# Designing a minibinder for a Streptomyces carrier domain-containing protein

The target is a carrier domain-containing protein from Streptomyces, possibly just one domain of it.

Target sequence: MAQNASALQADLVPAVVHQVIRLVAPQAPQRLQSDHQLIGDLGFHSLALAELGFTLEDLFRLDSITPERAMALRTVEDIVDLIENALAENAAELPATAEVETVCAQYGTTWNPAA

Starting binder sequence: RERVRRFMNGLFAIVRRYFQTGDEGEYDRLLEELIEALAAEFGGEDGEILARLFREVAANLVRWVREPYSEEAFRGYMNAKNAFVEKALS

The two are predicted to dock like this:
């Protein structure tokens, strides 16, 4: 059994978050910008937002996010900041690289750490 | 944890299909099958509680998809999803 059990390098967190957003977004450009609006620029609707939120919560083992905190999240950068702050507060965990690869495989692609 | 992921991903797929096809009968059937599988997999009183919570997640997700700009619908989904996930992982 060849599994990559190594934890994701912490400096790759923005790249992973960008990849997940690209995979879930209805209107996914090949390259995300930090200031892209989830709804206005990437076309996220309710179902895509629900899927994005749960996927990231599951991947990073996030503590439950309140509706108030979720309402404040508007851009790609807001999502990255949420994850990085949660990691710094020990309210999240870095995923194994294999878990990131599994999420990418669900969408028919591979994990490429070169963001 | 893996079980929670499977059931939530299953729900997203069922709801996506429902809004693509408009087939409410298929949605109702597939949702009931998923809830029955959930109750059986967790078992006992926990399975019954989780089935009720999961049904609330599904209902609130469908509501939010129908009412995408409703803060109330958004809060309903988030609260239902958090309650389900927290119970399933407790």
């Amino acid at each position: 059994m060849a599994q990559n059990a190594s934890a994701l390098q912490a400096d790759l967190v923005p790249a992973v978050v960008h990849q997940v957003i690209r995979l879930v977004a209805p209107q996914a450009p090949q390259r995300l910008q930090s200031d892209h609006q989830l709804i206005g620029d990437l076309g996220f609707h309710s179902l895509a937002l629900a899927e994005l939120g749960f996927t990231l919560e599951d991947l990073f083992r996030l503590d439950s996010i309140t509706p108030e905190r979720a309402m404040a999240l508007r851009t790609v950068e807001d999502i990255v900041d949420l994850i990085e702050n949660a990691l710094a507060e020990n309210a999240a965990e870095l995923p194994a690289t294999a878990e990131v690869e599994t999420v990418c495989a669900q969408y028919g692609t591979t994990w490429n750490p070169a963001a | 944890r893996e079980r929670v992921r499977r059931f939530m991903n299953g729900l997203f797929a069922i709801v996506r299909r429902y809004f693509q096809t408009g087939d409410e009968g298929e949605y109702d059937r597939l949702l009931e099958e998923l809830i029955e599988a959930l109750a059986a997999e967790f078992g006992g009183e926990d399975g019954e509680i989780l089935a009720r919570l999961f049904r609330e997640v599904a209902a609130n997700l469908v509501r939010w998809v129908r009412e995408p700009y409703s803060e109330e619908a958004f809060r309903g989904y988030m609260n239902a999803k958090n309650a389900f996930v927290e119970k399933a992982l407790s």

All structures and outcomes here are computed predictions, not laboratory measurements.

## 1. Met8Gln and Met78Leu

Do the binder mutations Met8Gln and Met78Leu compromise predicted binding? No, it is intact, and the parent sequence stays. Gln8 lies against the target's Phe54 and Leu78 against its Pro67, as the methionines did. Neither contact seems to need methionine specifically.

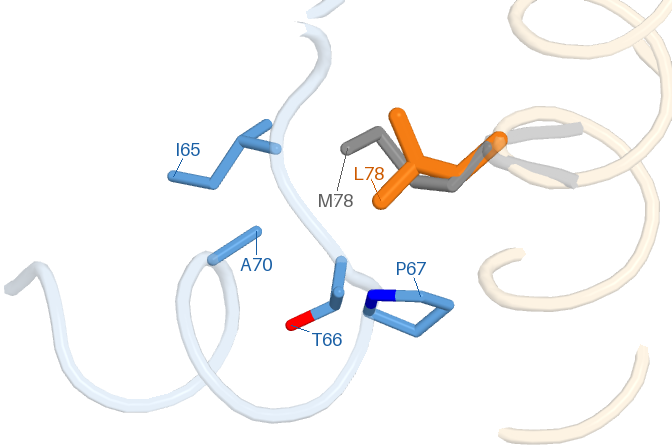
Met78Leu near the target's Ile65, Thr66, Pro67 and Ala70, with the old side chain gray, the new one orange and target residues blue. Dashes in these pictures mark polar contacts in a single prediction; the discussion ignores those that don't recur across predictions.

## 2. Val4Ala, Asn9Tyr and Phe74Tyr

Are Val4Ala, Asn9Tyr and Phe74Tyr harmful or helpful to the modelled complex? Roughly neutral, so none is kept. In helix 1, Ala4 loses the target's Phe54, while Tyr9 reaches it and hydrogen-bonds to neighboring Thr55. In helix 4, Tyr74 gives up the target's Ala70 and Met71 but bonds to its Ile65 backbone. Gains and losses may cancel.

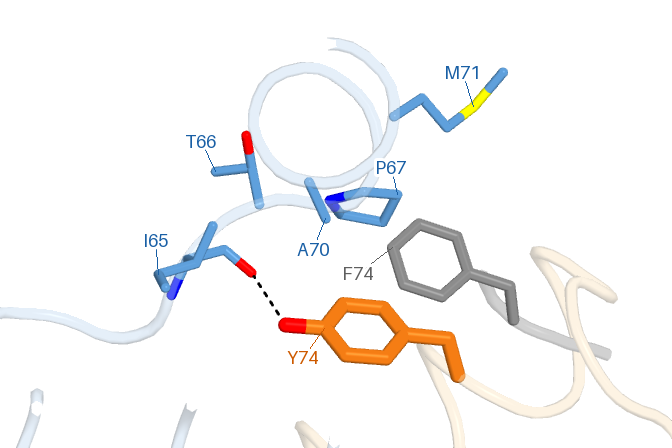
Phe74Tyr beside the target's Ile65, Pro67, Ala70 and Met71.

## 3. Val15Ile and Asn82Phe

Is the variant with Val15Ile and Asn82Phe a weaker or stronger partner? Far weaker, the model predicts, and both are dropped. It cannot be placed reliably on the target. Val15 touched the target's Leu47, and Asn82, in helix 4, hydrogen-bonded to its Ile65 backbone. A phenyl ring cannot make that bond, a plausible cause, though Ile15 may contribute.

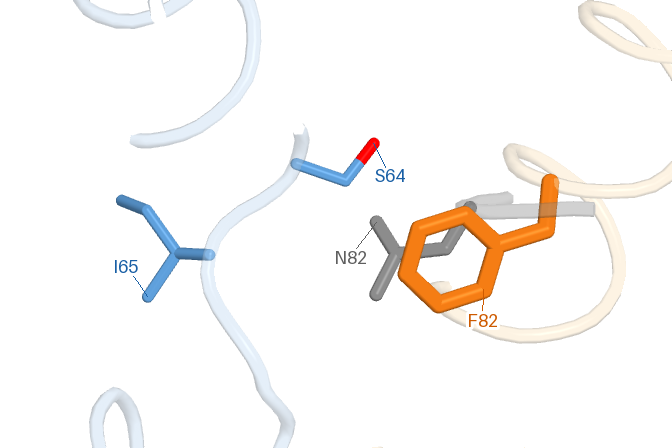
Asn82Phe with the target's Ser64 and Ile65.

## 4. Val15Leu and Leu61Asp

In the model, do Val15Leu and Leu61Asp tighten or loosen the complex? They loosen it, and the parent sequence stands. Leu15 preserves contact with the target's Leu47, but Asp61 in helix 3 only grazes that residue, which Leu61 rested against. A carboxylate probably suits this hydrophobic spot poorly.

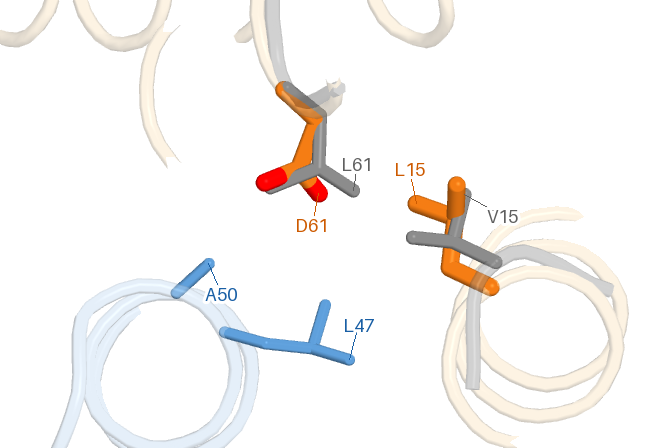
Leu61Asp and Val15Leu near the target's Leu47 and Ala50.

## 5. Arg5Lys and Phe74Val

What do Arg5Lys and Phe74Val do to the predicted strength of the complex? Nothing notable, and neither is retained. Lys5 keeps the positive charge and the salt bridge to the target's Asp58. Val74 holds the target's Met71 but no longer reaches Pro67 or Ala70, so a large ring appears dispensable here.

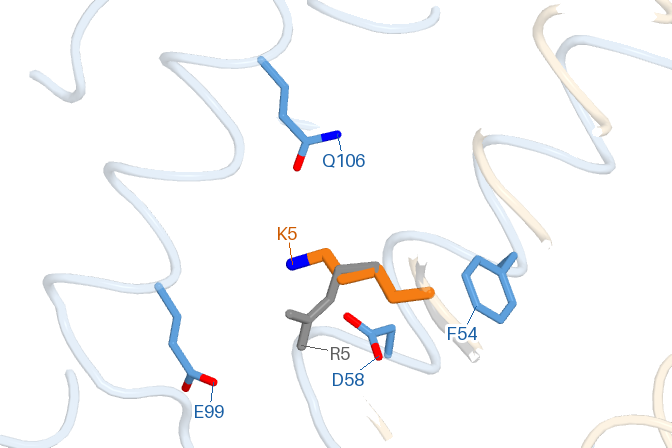
Arg5Lys with the target's Phe54, Asp58, Glu99 and Gln106.

## 6. Arg1Val and Asn82Leu

Do Arg1Val and Asn82Leu compromise predicted binding? Yes, severely, and they are discarded. The model finds no dependable arrangement. Valine cannot reproduce Arg1's salt bridge to the target's Asp58, nor leucine Asn82's bond to the target backbone. Position 82 is implicated again, though not in isolation.

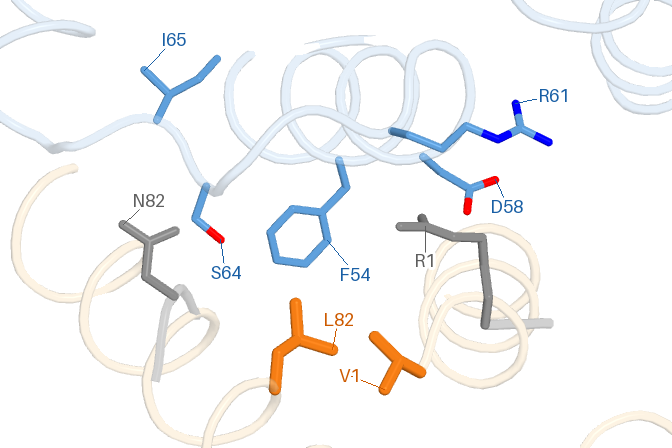
Arg1Val and Asn82Leu with the target's Phe54, Asp58, Arg61, Ser64 and Ile65.

## 7. Gly10Ser and Ala73Asn

Are Gly10Ser and Ala73Asn harmful or helpful in the prediction? Neither, and the parent sequence is unchanged. These positions, in helices 1 and 4, make no lasting contact with the target before or after, which probably explains the indifference.

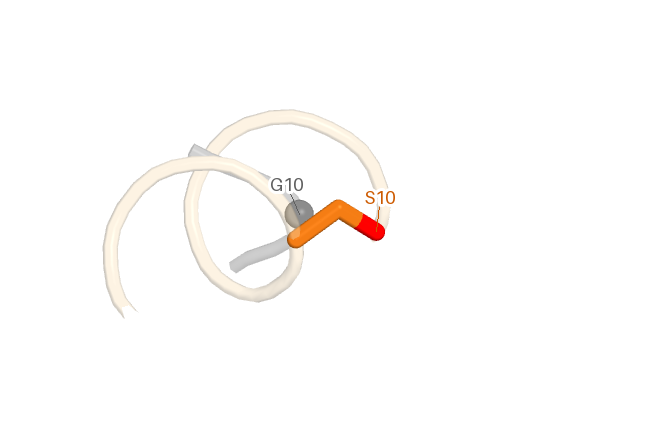
Gly10Ser, with no target residue near enough to draw.

## 8. Met8Leu and Trp64Glu

Is the variant with Met8Leu and Trp64Glu a weaker or stronger partner? Much weaker, by prediction, so it is set aside. Leu8 still meets the target's Phe54. Trp64, in helix 3, hydrogen-bonded to the target's Ser46 and covered Leu49 and Ala50, whereas Glu64 merely touches Ser46 and Leu47. Several helix 1 contacts also vanish, suggesting that the broad indole helps seat the whole binder.

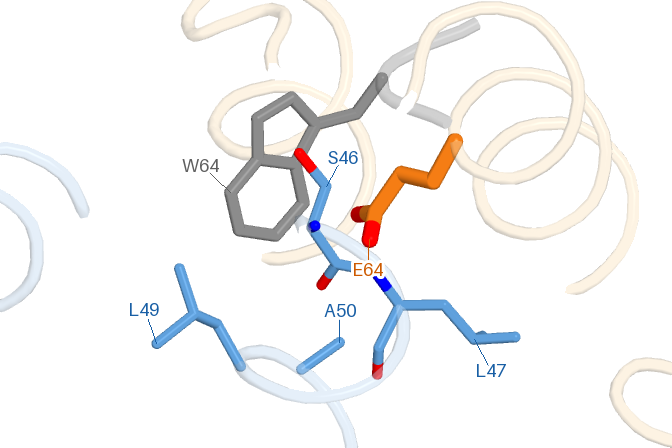
Trp64Glu among the target's Ser46, Leu47, Leu49 and Ala50.

## 9. Gly10Ser, Ala59Ser and Asn79Asp

Do Gly10Ser, Ala59Ser and Asn79Asp tighten or loosen the modelled complex? It is essentially unchanged, and none goes forward. Neither serine engages the target, and Asp79 only brushes the target's Pro67, as Asn79 did.

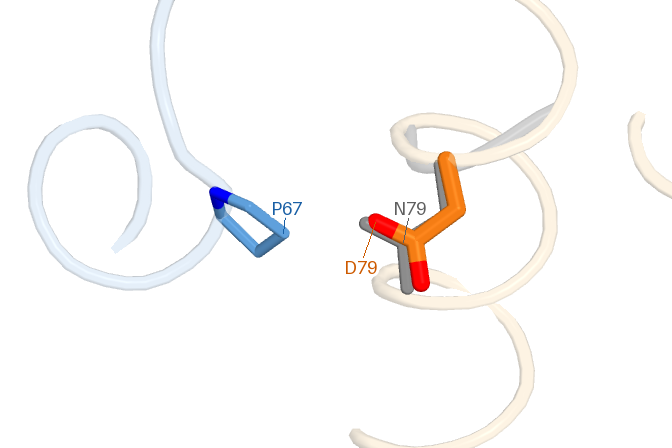
Asn79Asp near the target's Pro67.

## 10. Ala59Ser and Val65Ile

What do Ala59Ser and Val65Ile do to the predicted complex? They strengthen it, and this variant becomes the parent sequence. Ser59 stays out of the interface and belonged to a neutral variant before, so Ile65 is the likelier contributor. Its extra carbon may fit the target's Leu47 better than valine does. However, the binder's Val15 and Leu61 lose touch with that leucine, so the contacts alone do not explain the gain.

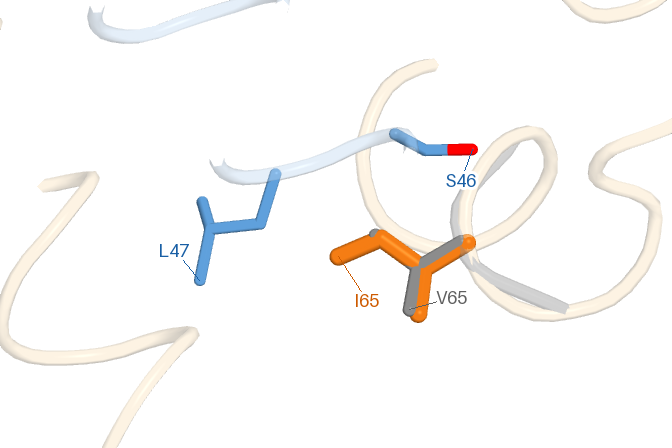
Val65Ile beside the target's Ser46 and Leu47.

## 11. Arg75His, Lys81Gly and Glu86Lys

Do Arg75His, Lys81Gly and Glu86Lys compromise predicted binding? Yes, and all are rejected. Helix 4 loses Arg75's salt bridge to the target's Glu68, Lys81's to its Glu57, and Glu86's hydrogen bond to its Ser64. Glycine may also destabilize the helix. The cost cannot be assigned to any one change.

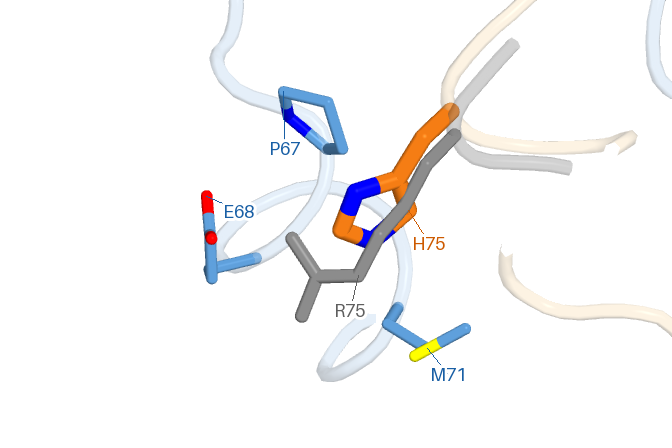
Arg75His with the target's Pro67, Glu68 and Met71.

## 12. Glu71Asp and Tyr77Lys

Are Glu71Asp and Tyr77Lys harmful or helpful to the modelled complex? Very harmful, so the parent sequence remains. The variant's position on the target becomes uncertain. Glu71 touched the target's Met71, and Tyr77 covered its Ala50. Shortening an acid is conservative, while replacing a ring with a charge over a small nonpolar residue seems more disruptive.

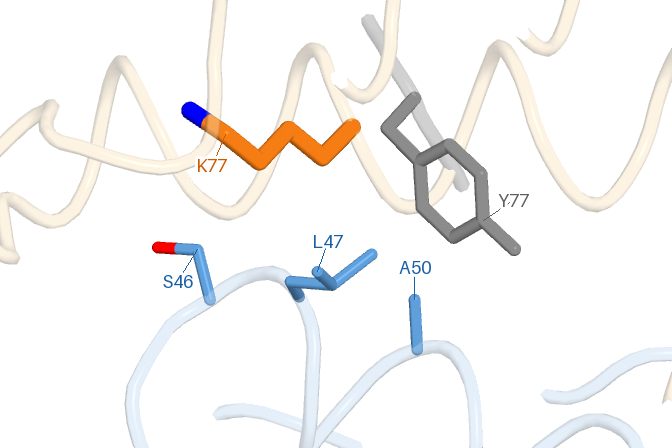
Tyr77Lys near the target's Ser46, Leu47 and Ala50.

## 13. Val4Met and Glu71Asp

Is the variant with Val4Met and Glu71Asp a weaker or stronger partner? Stronger, according to the model, and both mutations enter the parent sequence. Met4 keeps valine's contact with the target's Phe54, and its longer, flexible chain may fit the ring better. Asp71 still touches the target's Met71. Its tolerance here points to Tyr77Lys as the previous variant's main problem.

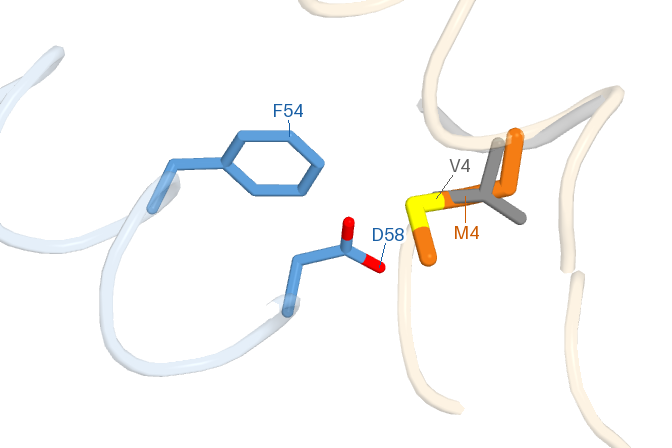
Val4Met with the target's Phe54 and Asp58.

## 14. Phe12Leu and Val85Lys

Do Phe12Leu and Val85Lys tighten or loosen the modelled complex? Neither, and they are not adopted. Phe12 spanned the target's Leu47, Ala50, Glu51 and Phe54, but Leu12 retains only Glu51. Position 85 trades the target's Phe54 for a salt bridge to its Glu57 and a hydrogen bond to its Leu62 backbone. These polar gains may offset the lost packing.

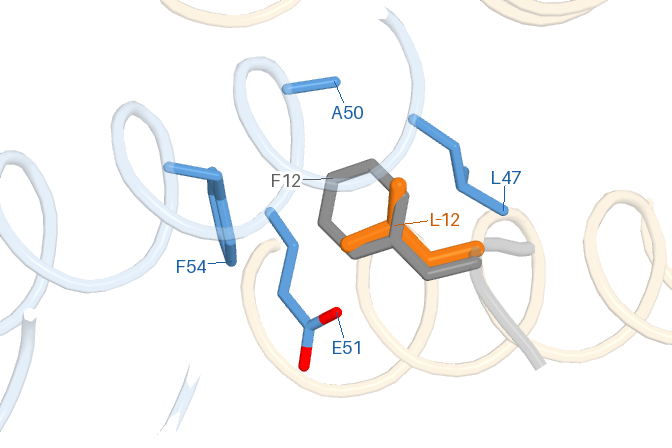
Phe12Leu facing the target's Leu47, Ala50, Glu51 and Phe54.

## 15. Arg1His, Tyr69Glu and Asn79Tyr

What do Arg1His, Tyr69Glu and Asn79Tyr do to the predicted complex? They strengthen it, and all three join the parent sequence. Arg1 paired with the target's Asp58 but sat near its like-charged Arg61. His1 hydrogen-bonds to both, possibly easing repulsion, although the binder's Arg5 now approaches Arg61. Tyr79 rests against the target's Pro67, a good partner for an aromatic ring, while loop residue Glu69 makes no lasting contact. Their separate shares are unknown.

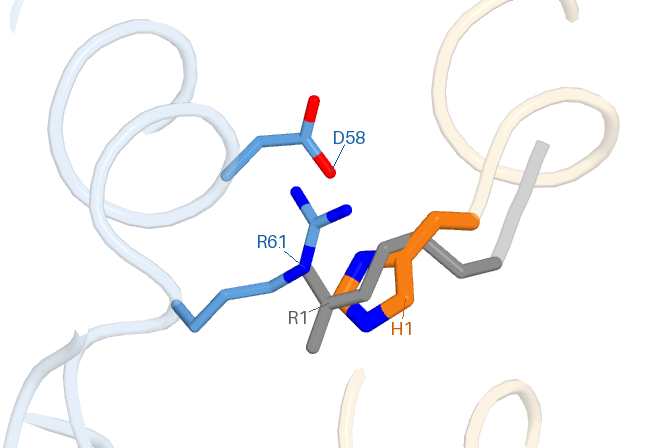
Arg1His with the target's Asp58 and Arg61.

## 16. Arg16Leu, Trp64Tyr and Asn82Trp

Do Arg16Leu, Trp64Tyr and Asn82Trp compromise predicted binding? Yes, greatly, and none is kept. No trustworthy binding geometry emerges. The variant removes the arginine that pairs with the target's Glu51, the indole that bonds to its Ser46, and the amide that bonds to its Ile65 backbone. Any of these losses could matter.

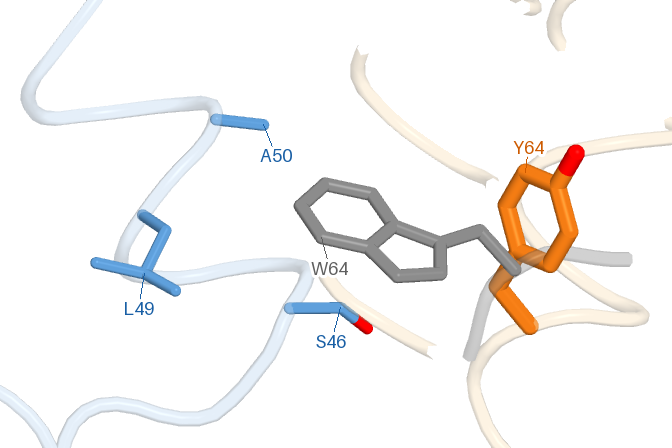
Trp64Tyr near the target's Ser46, Leu49 and Ala50.

## What this target wants from a binder

The best design is variant 15, carrying Arg1His, Val4Met, Ala59Ser, Val65Ile, Tyr69Glu, Glu71Asp and Asn79Tyr. Its predicted binding is far better than the starting design's, with a confidently modelled interface.

Final binder sequence: HERMRRFMNGLFAIVRRYFQTGDEGEYDRLLEELIEALAAEFGGEDGEILARLFREVASNLVRWIREPESDEAFRGYMYAKNAFVEKALS

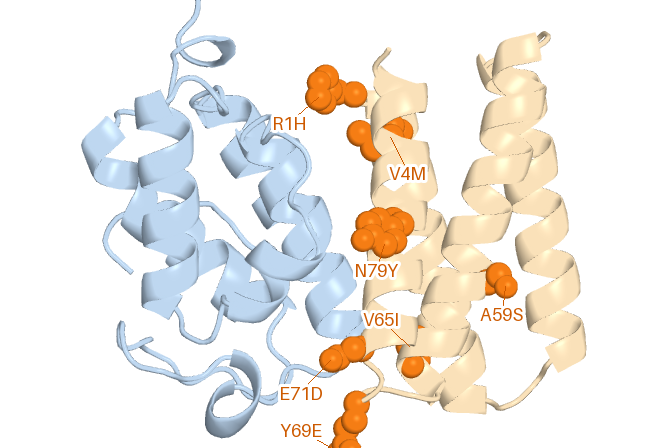
The final complex, with the target pale blue, the binder pale orange and side chains that differ from the start as orange spheres.

The predictions favor nonpolar cover for the target's hydrophobic residues. The binder's Met4, Met8, Phe12 and Val85 surround Phe54, and its Ile65 meets Leu47. Its Trp64 and Tyr77 cover Ala50, and its Phe74, Met78 and Tyr79 gather at Pro67. Binder positions 8, 12, 74, 78 and 85 show some tolerance for substitution.

They also favor matched polar partners. The binder's Arg5, Arg16, Arg75 and Lys81 pair with the target's Asp58, Glu51, Glu68 and Glu57, respectively, and its His1 bonds to both Asp58 and Arg61. The binder's Trp64, Asn82 and Glu86 hydrogen-bond to the target's Ser46, Ile65 backbone and Ser64.

The predictions argue against charges at binder positions 61, 64 and 77, against stripping helix 4 of its polar contacts, and against replacing Trp64 or putting hydrophobic residues in place of Asn82. Every variant altering either of those two fares far worse, although each carries other mutations too.